Substitutions in a minibinder against an IrrE N-terminal-like domain-containing protein

A tyrosine marks the site on the target, an IrrE N-terminal-like domain-containing protein. It sits on a strand that also carries valines and acidic side chains, and a 77-residue minibinder lays its own strand alongside. All structures and binding outcomes here are computed predictions, and none comes from an assay.

The target sequence is MDKIKVHKIVNEIKERYAIIGPSVNPIDIANELSINVYEVDNLNANGEKVSGAISHNDGDIDIYVNAQDTNERKKFTIAHELGHYFLDHLNKNPKMVDLLFRDDNHNLAKEEKEADEFAGCILMDEKEIRNRYKKATSIGMTEDTKISILANIFNVSKPAMYTRLKNLELIKS

The starting binder is MTIKEKYKELFKKVSELAKKRDFKKANKFKKENGFTVGVAVELNKPATDEDAFALVDNKLLSFDEYIKKLKEEEEKQ

Binder V39, V41 and L43 form backbone hydrogen bonds with target D41, E39 and V37, respectively. Binder E42, F53 and L60 surround the target's tyrosine, Y38. Each mutant is made from the best design so far and compared with it.

What does F53Y do in the binder's second strand? It is predicted to improve binding and is kept. Either ring rests against target Y38. Tyrosine adds a hydroxyl that may suit a partly exposed position, but no new contact explains the gain.

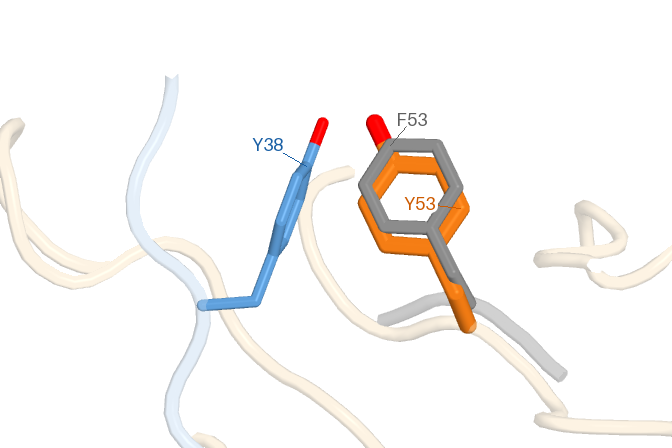
F53Y beside target Y38, with the old side chain gray, the new one orange and target residues blue. Throughout, dashed lines are the polar contacts of just the one model drawn; the text follows the consensus of the predictions, so the two can differ.

How does L43N fare in the loop after the first strand? It scores far below the best design so far and is dropped. Leucine lies against target I27, V37 and E39, whereas the mutant cannot be placed reliably. A polar amide probably suits this largely hydrophobic patch poorly.

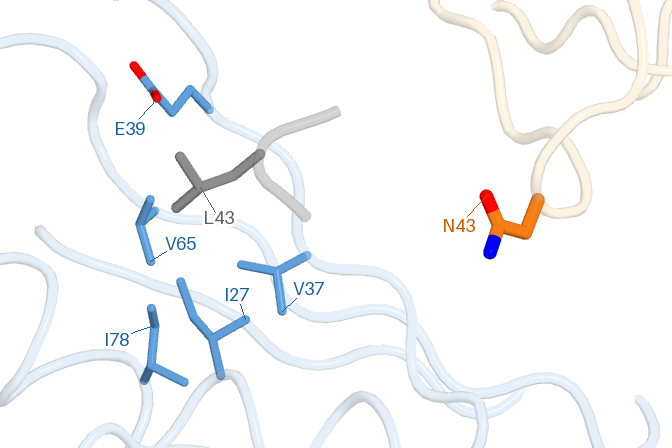
L43N overlaid on the earlier pose, with target I27, V37 and E39.

What happens with V39H/V41K/N44W, in and just beyond the first strand? The modelled interface deteriorates sharply, and none is kept. The valines pair with the target backbone, while binder N44 hydrogen bonds to target N31 and the backbone of I35 and V37. The mutant's position is uncertain. Losing strand-favoring valines or the small polar amide could each be responsible.

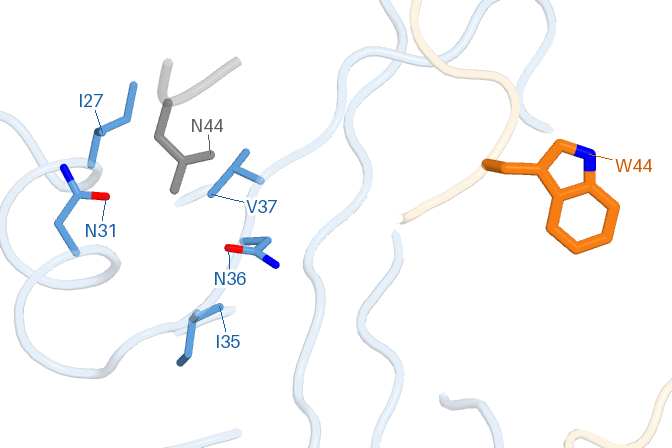
N44W overlaid on the earlier pose, with target N31, I35 and V37.

What about the loop substitutions T36S/A52V? The predicted effect is positive, and both carry forward. Neither original residue holds a steady target contact. Binder S36 now grazes target N42, V52 still makes no lasting contact, and binder A40 loses its packing on target V40. These contacts do not explain the improvement.

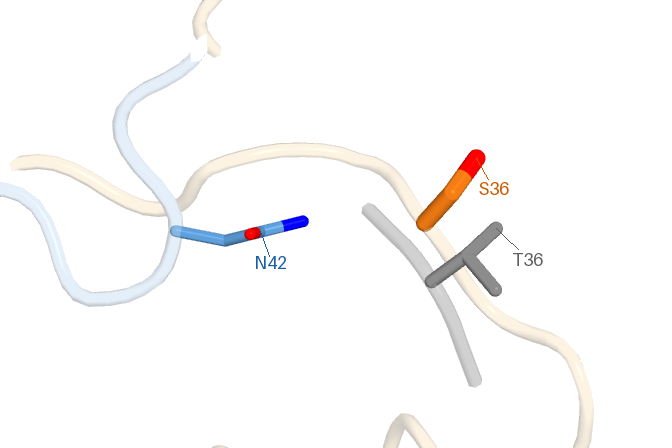
T36S near target N42.

How does K30Q in the second helix compare? It scores above the best design so far and replaces it. Lysine's salt bridge to target D41 gives way to light contact with D41 and N42, and binder V39 loses a hydrogen bond to D41. However, binder N27 and the backbone of binder V37 gain hydrogen bonds to target N42, and A40 again meets target V40. Those gains may outweigh the lost charge pair.

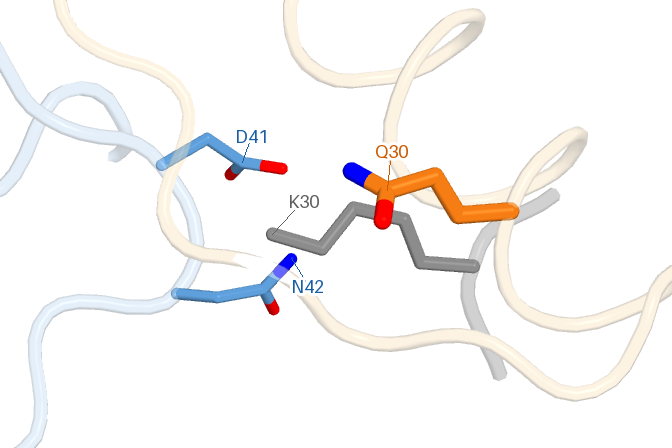
K30Q with target D41 and N42.

What follows from L55Q in the second strand? It is predicted to impair binding, so leucine stays. Leucine touches target V40 and Y64, while glutamine retains only V40, and binder V37 loses its hydrogen bond to target N42. A branched hydrocarbon seems better suited to spanning the valine and the aromatic ring.

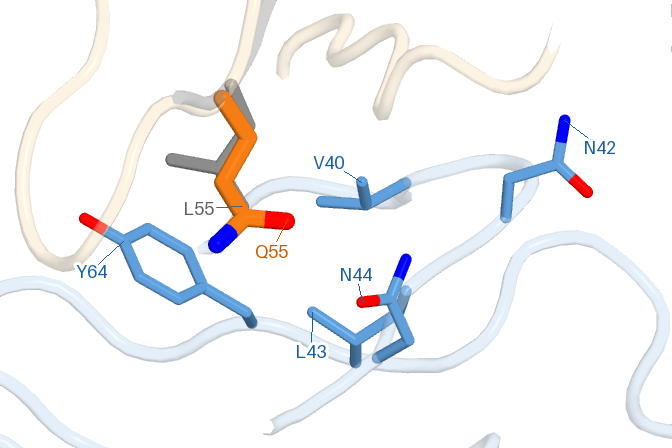
L55Q with target V40, N42 and Y64.

What does V41Y/L43F do at the paired strands? The predicted effect is strongly negative, and the pair is discarded. Binder V41 and L43 hydrogen bond to the backbone of target E39 and V37, but the mutant has no dependable arrangement on the target. Either larger ring might disturb that pairing.

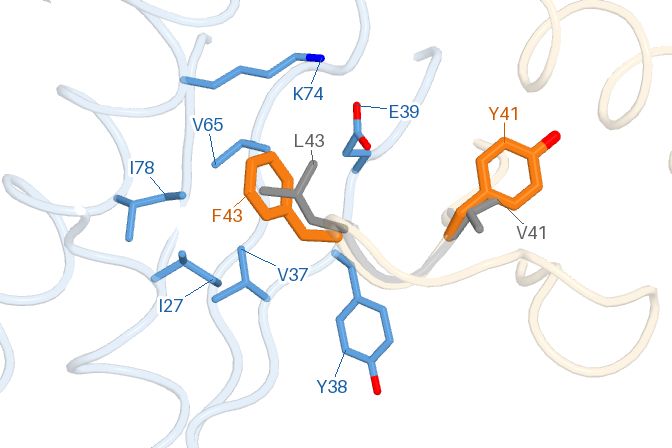
V41Y/L43F with target I27, V37, Y38 and E39.

And F23W/A40L, in the second helix and first strand? This mutant scores far below the best design so far and is set aside. Binder F23 lies against target E39, D41 and A67, and binder A40 against Y38 and V40. Enlarging both may crowd the interface, though the mutant's placement is too uncertain to show how.

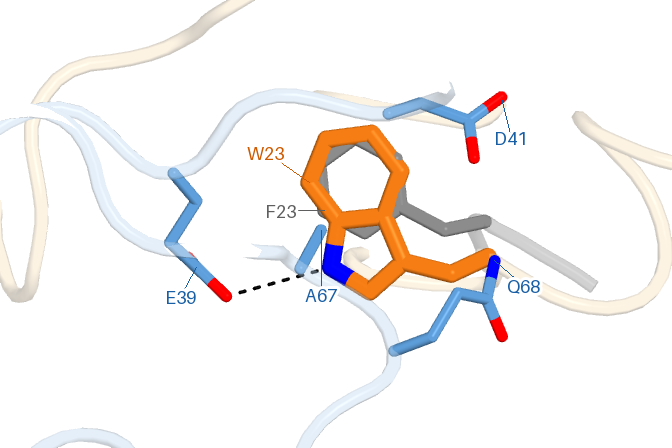
F23W with target E39, D41, A67 and Q68.

How do the loop substitutions R21G/L43Y turn out? They are predicted to impair binding greatly and are not retained. Glycine removes the salt bridge to target E39. Tyrosine keeps leucine's contacts and also reaches target K74 and I78. Binder Q30 gains a hydrogen bond to target D41, but binder N27 and V37 lose theirs to N42, and A40 leaves target V40. The lost charge pair, a looser loop or displacement by the larger ring could account for the result.

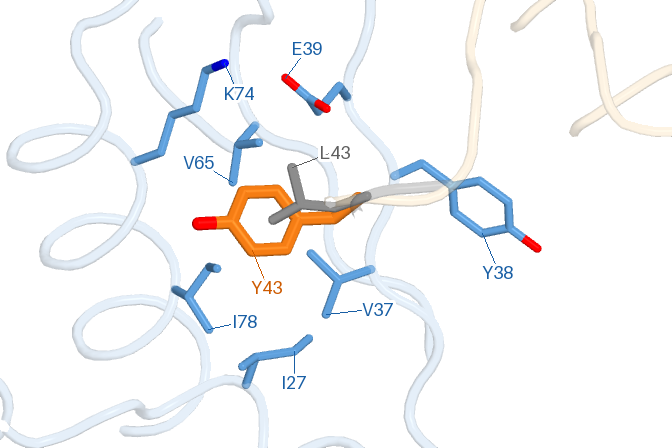
L43Y with target I27, V37, E39, K74 and I78.

What is the effect of F23Y/A40I? The modelled interface deteriorates severely, and neither substitution stays. The pair adds a hydroxyl to the ring beside target E39, D41 and A67, and a branched side chain where alanine meets target Y38 and V40. No trustworthy pose emerges, so crowding is only a possible cause.

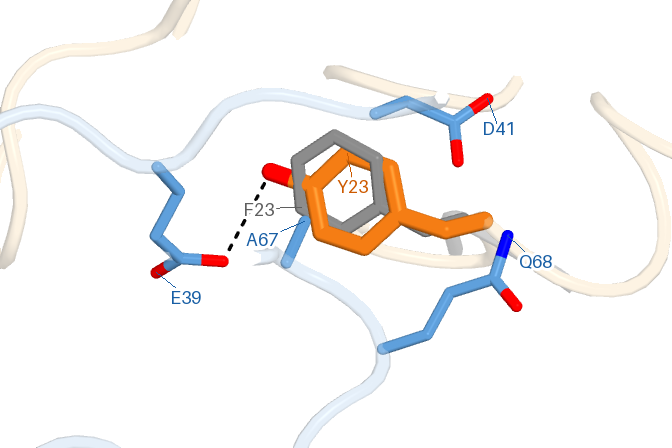
F23Y with target E39, D41, A67 and Q68.

What does A40L do alone? Its predicted effect is strongly negative, so alanine remains. The mutant has no well-defined position, suggesting that the space against target Y38 and V40 fits little more than a methyl group. This substitution could suffice to explain F23W/A40L, leaving the effect of tryptophan unknown.

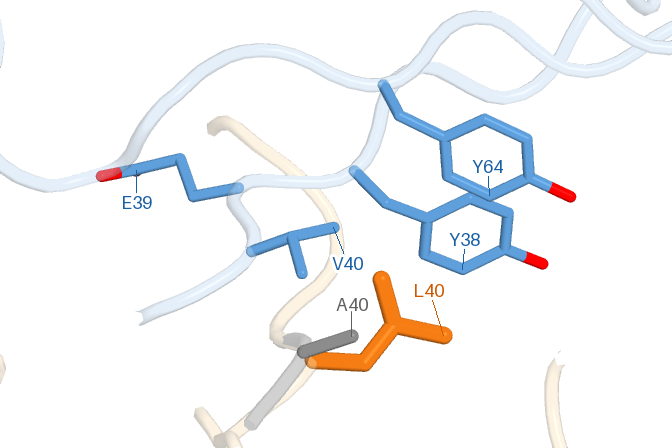
A40L with target Y38, V40 and Y64.

How does G38R behave, just before the first strand? It scores far below the best design so far and is rejected. Glycine brushes target V40, D41 and N42. Arginine hydrogen bonds to the backbone of target N44, and binder K31 no longer sits near the like-charged target K49. Yet binder V37 loses its bond to target N42, and A40 its contact with V40. Glycine's small size or backbone freedom may allow a closer fit.

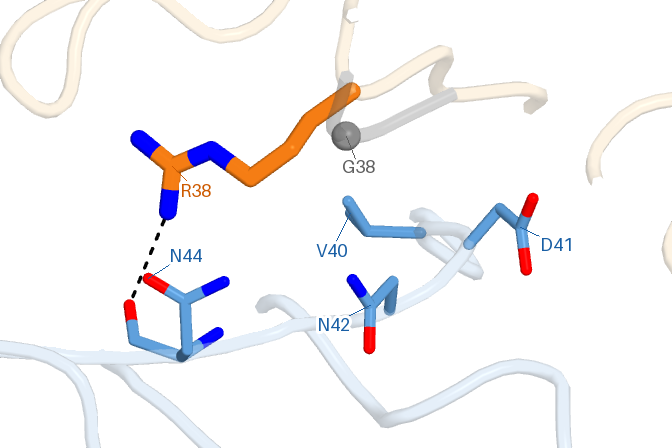
G38R with target V40, D41, N42 and N44.

What results from F23M/L60V, in the second helix and third strand? The modelled interface deteriorates markedly, and both substitutions are dropped. Binder F23 sits against target E39, D41 and A67, and binder L60 against Y38 and Y64, but where the mutant sits is unclear. Flexible methionine may be a poor stand-in for the flat ring, or the shorter valine may not reach the tyrosines.

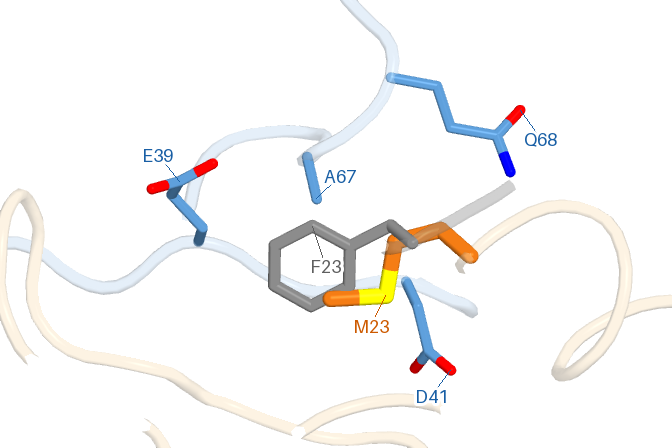
F23M with target E39, D41, A67 and Q68.

What comes of R21H/K24S/S36V, in and around the second helix? The modelled interface improves, and all three are kept. Histidine trades the salt bridge to target E39 for a hydrogen bond, serine only skims target Q68 as lysine does, and valine rests more fully on target N42. Binder N27 and Q30 gain hydrogen bonds to target D41, and N27 now contacts Q68. A snugger fit here may explain the gain, but no single substitution can be credited.

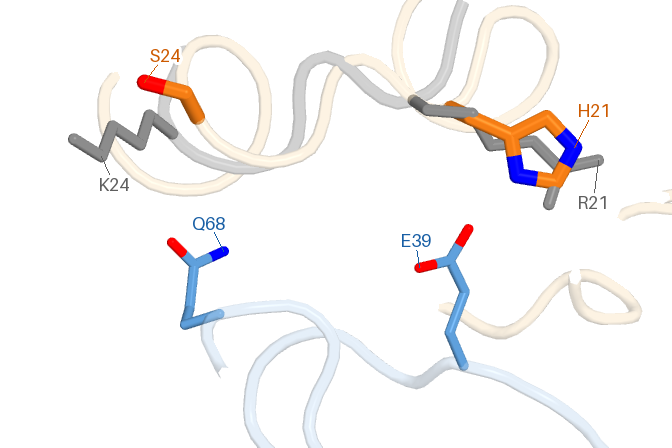
R21H/K24S with target E39 and Q68.

Where does F23Y/N27L, in the second helix, stand? It is predicted to impair binding severely and is not kept. Binder F23 and N27 both contact target D41 and Q68, whereas the mutant cannot be positioned with confidence. Leucine cannot supply asparagine's side-chain hydrogen bond to D41. Tyrosine may also contribute, since both mutants containing F23Y fare badly.

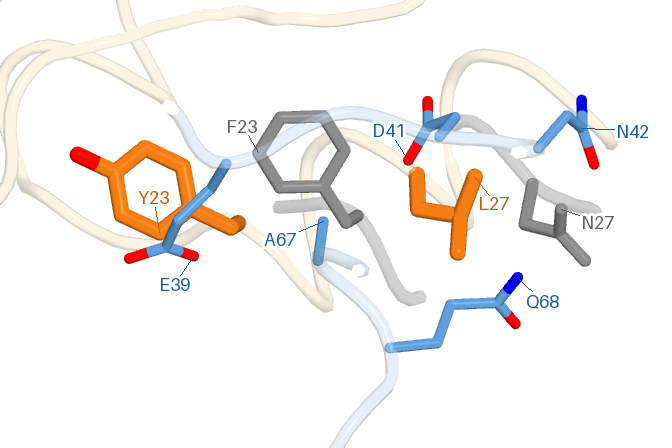
F23Y/N27L with target E39, D41, N42, A67 and Q68.

The best design overall differs from the start by R21H/K24S/K30Q/T36V/A52V/F53Y. It scores far above the starting binder, and its interface is predicted with confidence.

Its sequence is MTIKEKYKELFKKVSELAKKHDFSKANKFQKENGFVVGVAVELNKPATDEDVYALVDNKLLSFDEYIKKLKEEEEKQ

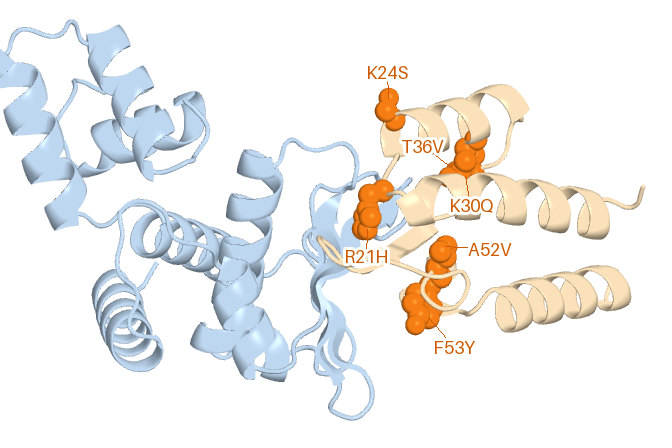
The final complex, with the target pale blue, the binder pale orange and side chains that differ from the start as orange spheres.

What does this target want from a binder? The predictions favor backbone pairing with target V37, E39 and D41, supplied by binder V39, V41 and L43. They favor leucine at binder position 43 and very small residues at 38 and 40, where the chains appear to run close together. Binder Y53, L55 and L60 provide aromatic and aliphatic cover for target Y38, V40 and Y64. Around target E39, D41 and N42, the preferred combination is the ring of binder F23, hydrogen bonds from H21, N27 and Q30, and packing from V36, without either original salt bridge.

The predictions disfavor polar amides at binder positions 43 and 55, and bulky side chains at 38 and 40. Replacing binder F23 or the first strand's valines, or placing an aromatic ring at 43, also looks risky, although those substitutions appear only in combination with others.